Nanobody recognition of a Sphingobacterium lipocalin-like domain-containing protein

Target, a lipocalin-like domain-containing protein from an unclassified Sphingobacterium: MMIKKSNDKFFILLLSLILVISCRNPVKETLRGNWIIQSMNHDSEDILHTLEANMMSFHKNGECSFARTSKDRLGLGSWYFIKDTLVIDGGISPFSGKYLVEVKTDEDEVLIHLRSAETDIKATKMLLSF

Starting nanobody, numbered sequentially along the chain: QVQLQESGGGLVQAGGSLRLSCAASGRTSSIYIMGWFRQAPGKEREFVAAIYTKIGTTKYVDSVKGRFTISRDNSKNTVYLEMNSLKPEDTAVYYCGASKTLTTAAYLLEIYDYWGQGTQVTVSS

All structures and binding effects described here are predicted by computation, not measured in the laboratory.

Step 1. L102V+T104S+Y107R is predicted to weaken binding greatly. In the starting nanobody's CDR3, Leu102 rests against target Pro26, Val27 and Val103, while Thr104 meets target Pro26, Val27, Phe81 and Asp84. Tyr107 only grazes that aspartate. The variant has no reliable pose, perhaps because two shortened side chains cover less nonpolar surface. The starting design remains the incumbent.

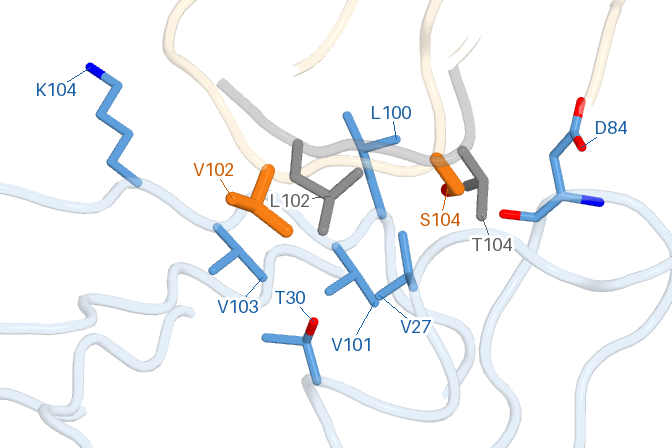
T104S and L102V overlaid on the incumbent's pose near target Val27, Asp84 and Val103, with old side chains gray, new ones orange and target residues blue. The close-ups each come from a single predicted structure, whose polar contacts are dashed; only those that persist from model to model count as bonds in the text.

Step 2. Y32L+I55W+T104Q gives a predicted gain and becomes the incumbent. In CDR1, Leu32 gives up the tyrosine's hydrogen bond to target Thr105. In CDR2, Trp55 covers target Arg24 as well as Pro26, and binder Thr57 now also touches that proline. Gln104 leaves Pro26, keeps the other packing contacts, and hydrogen-bonds to the backbone of target Lys83 instead of Asp84. The broad indole and longer glutamine may both help, but their effects are not separated.

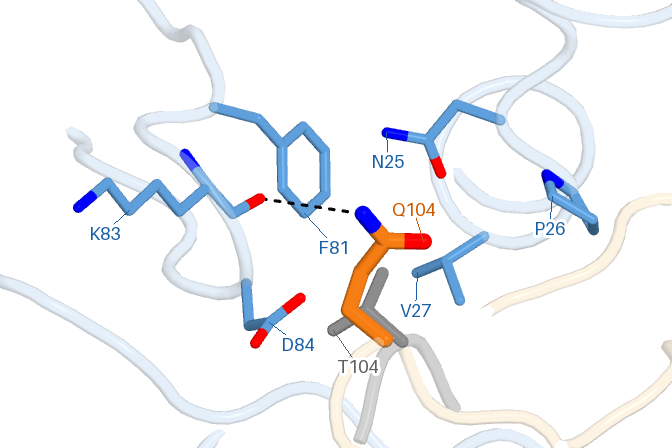
T104Q among target Val27, Phe81, Lys83 and Asp84.

Step 3. With Y52S+K100D+L102Y, predicted affinity is far lower, and the incumbent stands. Serine removes the CDR2 ring that lies against target Pro26, and tyrosine puts a larger, polar-tipped group in the nonpolar site of binder Leu102. Binder Lys100, whose charge is reversed, only skims target Val103 and Lys104. No credible complex emerges to show which edit matters.

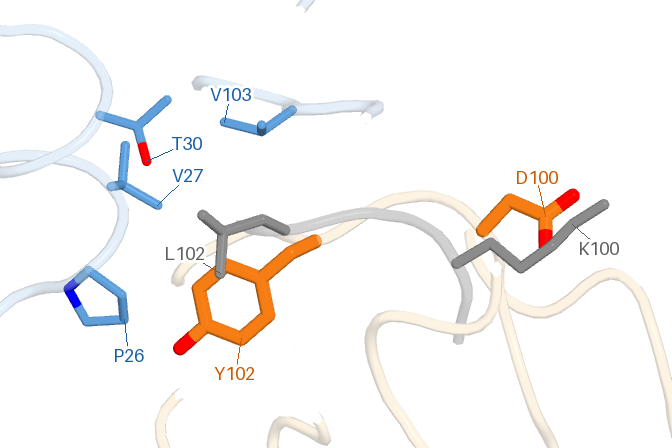
L102Y and K100D with target Pro26, Val27, Thr30 and Val103.

Step 4. T57V leaves predicted affinity essentially unchanged and is not adopted. Valine, similar in shape to threonine, lacks the hydroxyl for a hydrogen bond to the backbone of target Arg24, but packs against Arg24 and Pro26. Binder Trp55 gains a backbone hydrogen bond to Arg24 and binder Tyr107 bonds to target Asp84, while binder Thr103 loses its packing with target Glu102. These exchanges apparently cancel.

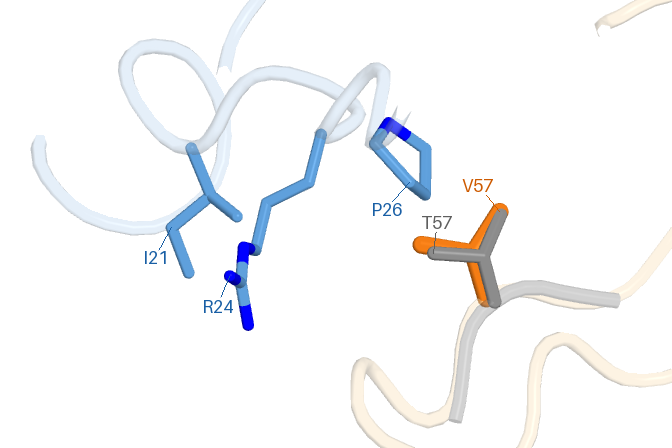
T57V beside target Ile21, Arg24 and Pro26.

Step 5. K59N+T101I+T103I is predicted to be advantageous, making it the new incumbent. Asn59 in CDR2 forfeits the lysine's salt bridge with target Asp84, which binder Ala105 and Tyr107 now engage. In CDR3, Ile101 keeps the packing against target Glu102 and Lys104. Ile103 trades a hydrogen bond to the backbone of target Val101 for contact with target Leu100, and still touches Glu102. Added nonpolar contact along this strand may outweigh the lost polar bonds, since even charged side chains offer hydrocarbon stems to pack against.

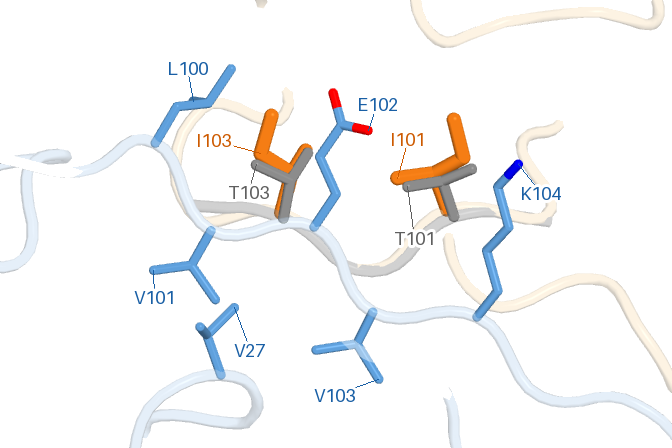
T103I and T101I along target Leu100, Val101, Glu102 and Lys104.

Step 6. L102S is predicted to be severely damaging, so the incumbent is kept. Binder Leu102 links Pro26 and Val27 of the target's helix with Val103 of its strand, and also forms a backbone-to-backbone hydrogen bond with Val103. Serine could in principle keep that bond, yet the variant finds no dependable pose. This single edit suggests that the leucine side chain itself anchors the interface.

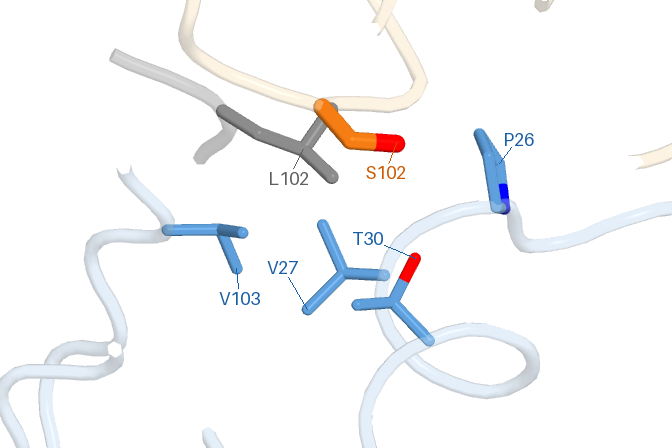
L102S facing target Pro26, Val27, Thr30 and Val103.

Step 7. For W55V, the predicted effect is strongly negative, and the edit is dropped. The binder's indole spreads over target Arg24 and Pro26, a span that valine probably cannot cover, and no convincing pose remains. The starting design does dock with Ile55, so the need for a large side chain may depend on the rest of the binder.

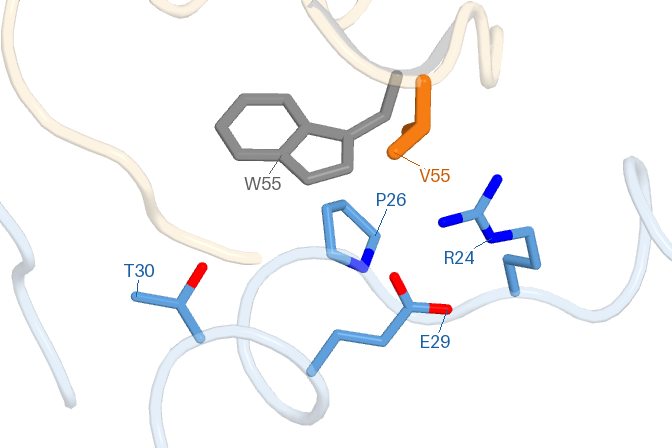
W55V near target Arg24, Pro26, Glu29 and Thr30.

Step 8. I103R is predicted to strengthen binding and passes into the incumbent. Isoleucine packs against target Leu100 and Glu102. Arginine leaves Leu100 but still lies along Glu102, and forms salt bridges with both Glu102 and target Asp84. Binder Tyr107 loses its hydrogen bond to Asp84. A long, positive side chain seems better matched to these two carboxylates than a purely nonpolar one.

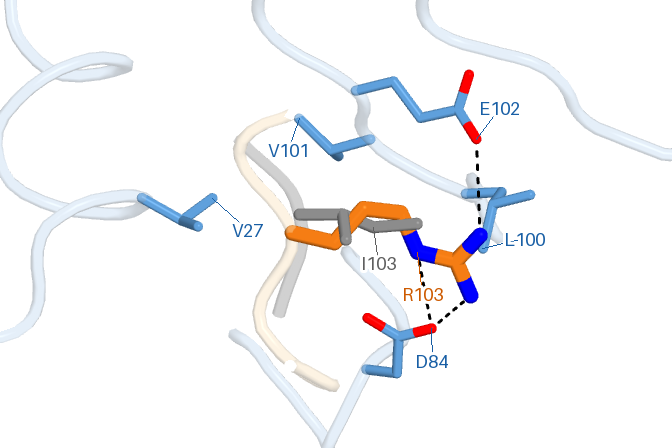
I103R with target Asp84, Leu100 and Glu102.

Step 9. W55I+K100D+Q104T brings a large predicted loss and is set aside. Isoleucine offers target Arg24 and Pro26 less surface than tryptophan. Threonine shortens binder Gln104, which by now hydrogen-bonds to target Asn25 while packing against Val27, Phe81 and Asp84. The charge at binder position 100 is also reversed. No pose is trustworthy, although Ile55 and Thr104 both belong to the starting design, which points to a dependence on context.

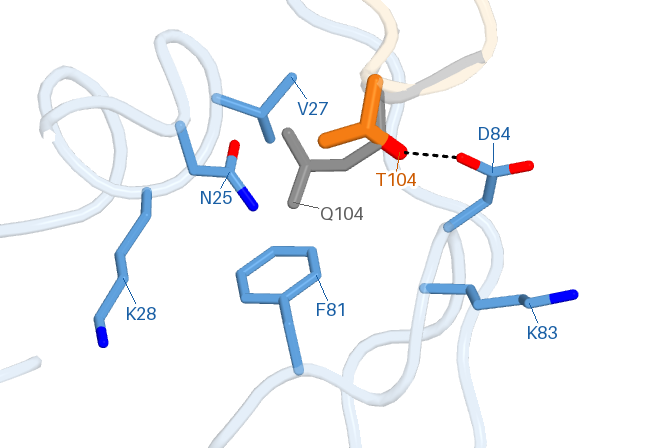
Q104T among target Asn25, Val27, Phe81 and Asp84.

Step 10. W55I+I101T+D113N lowers predicted affinity sharply, leaving the incumbent in place. Binder Asp113 in CDR3 has no lasting target contact to lose. The other edits restore starting residues, shrinking the cover over target Arg24 and Pro26 and placing a hydroxyl beside the stems of target Glu102 and Lys104. Poorer packing is a plausible cause, but the variant gives no firm pose in which to check it.

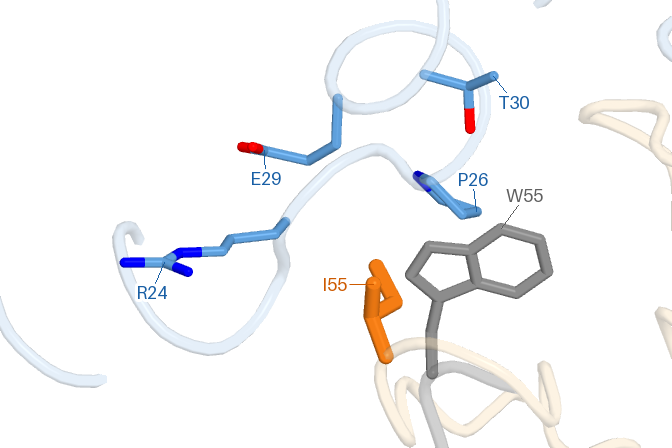
W55I near target Arg24, Pro26, Glu29 and Thr30.

Step 11. Y52V+T57N+L102I is predicted to be highly damaging and is not retained. All three original binder residues touch target Pro26, and Thr57 also bonds to the backbone of target Arg24. Isoleucine matches leucine in size but branches nearer the backbone, which may spoil the fit. With the Tyr52 ring also gone and the pose unresolved, that remains a conjecture.

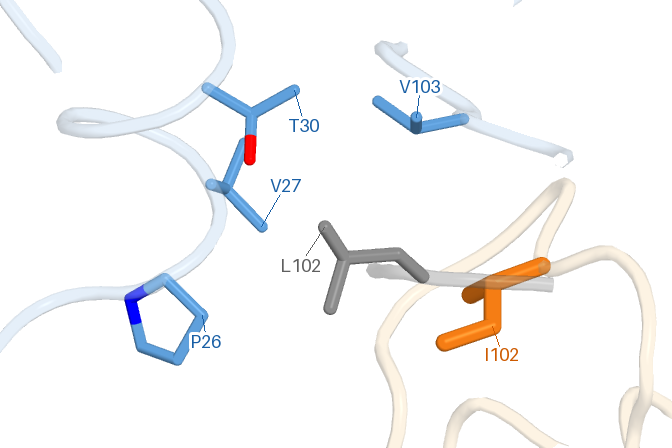
L102I overlaid on the incumbent's pose beside target Pro26, Val27 and Val103.

Step 12. For L102F+R103K+L108D, predicted affinity falls far below the incumbent's, and the edits are discarded. Phenylalanine is nonpolar but bulkier and more rigid than leucine. Lysine keeps arginine's charge but may bridge target Asp84 and Glu102 less well. In CDR3, Asp108 replaces a leucine that brushes Asp84, possibly bringing like charges together. Any of these could explain the lack of a reliable pose.

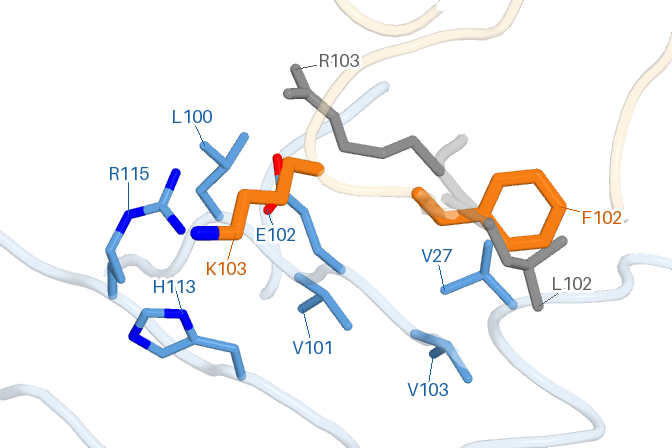
L102F and R103K overlaid on the incumbent's pose near target Val27, Glu102 and Val103.

Step 13. S29Y+Y52L+T57Q is predicted to weaken binding substantially, so the incumbent holds. Binder Ser29 in CDR1 makes no consistent target contact, whereas binder Tyr52 and Thr57 both lie against target Pro26. Leucine lacks the flat ring that suits a proline, and glutamine may be too long to keep the backbone bond to target Arg24. The variant cannot be placed with confidence.

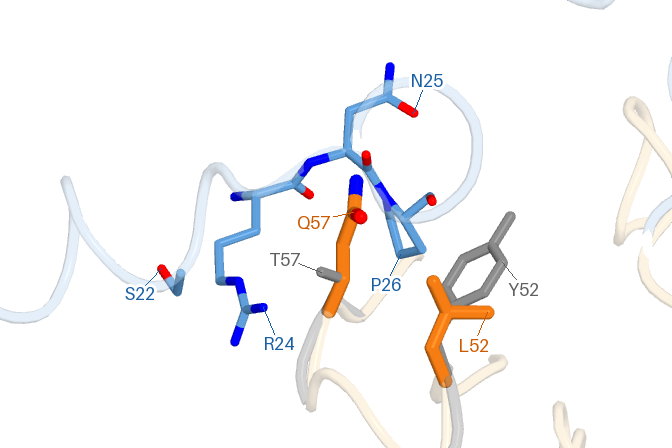
T57Q and Y52L overlaid on the incumbent's pose beside target Arg24, Asn25 and Pro26.

Step 14. S30D+L32Y+I101V yields a predicted loss and is not carried forward. Position 30 in CDR1 only brushes target Thr105, before and after. Tyr32 regains its hydrogen bond to Thr105 and packs against target Lys104, while Val101 keeps the isoleucine's partners. Binder Leu102 adds contact with target Thr30, and binder Tyr107 engages target Asp84, but binder Arg103 loses its salt bridge to that aspartate. The broken ion pair may outweigh the additions, though the contacts do not show which edit breaks it.

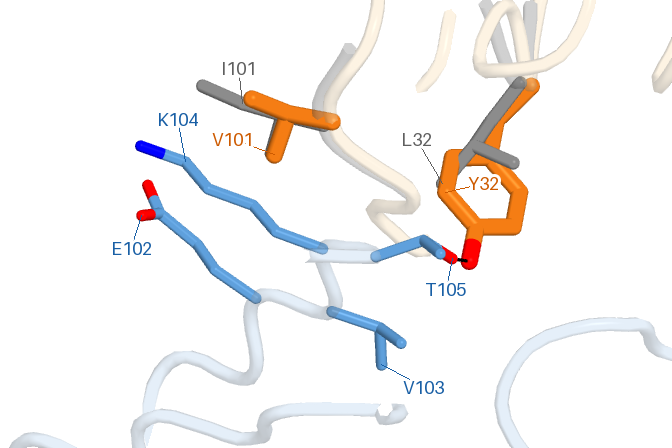
I101V and L32Y along target Glu102, Val103, Lys104 and Thr105.

Step 15. The predicted effect of W55Y+K100R+L102V is strongly negative, and the incumbent stays. Tyrosine presents a smaller ring than tryptophan to target Arg24 and Pro26, and valine has less reach than leucine toward target Val27 and Val103. Arginine preserves the charge at a peripheral binder position. Although each edit is conservative, no credible pose survives, perhaps because two packing sites shrink together.

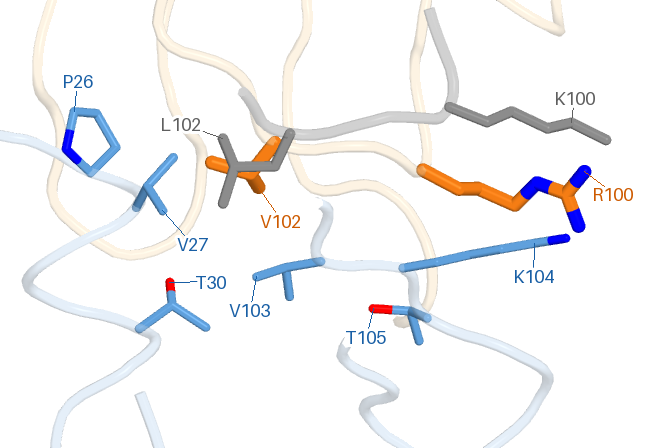
L102V and K100R with target Pro26, Val27, Val103 and Lys104.

Step 16. L32R+L102Y+L108V produces a large predicted loss and is rejected. Binder Leu32 and Leu108 touch the target only lightly, although arginine at position 32 could bring positive charge near target Lys104. Tyrosine again replaces the central binder Leu102, and again the pose is uncertain. A poor fit against target Pro26, Val27 and Val103 is a likely contributor, though not an isolated one.

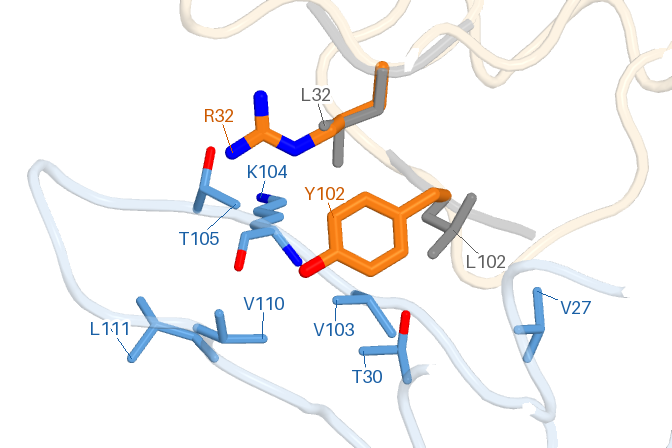
L102Y and L32R overlaid on the incumbent's pose near target Val27, Val103, Lys104 and Thr105.

The best design overall is that of step 8, which differs from the start by Y32L+I55W+K59N+T101I+T103R+T104Q. Its predicted affinity is far higher than the starting design's, and its interface is modelled with moderate confidence.

Final nanobody: QVQLQESGGGLVQAGGSLRLSCAASGRTSSILIMGWFRQAPGKEREFVAAIYTKWGTTNYVDSVKGRFTISRDNSKNTVYLEMNSLKPEDTAVYYCGASKILRQAAYLLEIYDYWGQGTQVTVSS

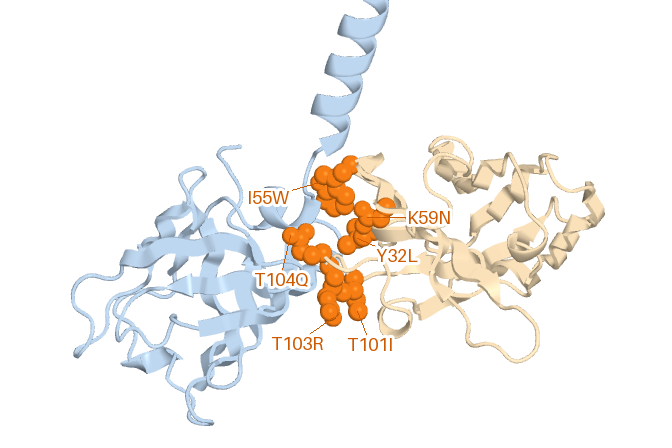
The whole final complex, with the target pale blue, the binder pale orange and side chains that differ from the start shown as orange spheres.

The predictions favor a binder that packs closely around target Pro26 and Val27 and pairs with the neighboring strand. In CDR3 they favor leucine at position 102, flanked by isoleucine against the stems of target Glu102 and Lys104 and by arginine bridging target Asp84 and Glu102. Binder Gln104 supplies both packing against target Val27 and Phe81 and a hydrogen bond to target Asn25, while binder Ala105 meets target Asp84. In CDR2 they favor aromatic cover of the proline by Tyr52 and Trp55, with a small branched residue, threonine or valine, at position 57.

The changes to avoid are replacing binder Leu102, shrinking Trp55 and disturbing the Arg103 salt bridges. Single edits support leucine over serine, tryptophan over valine and arginine over isoleucine at these positions, while the other preferences, including that for Tyr52, rest largely on combined edits. The starting polar bonds from binder positions 32 and 59 appear dispensable, since predicted binding improves in designs that give them up.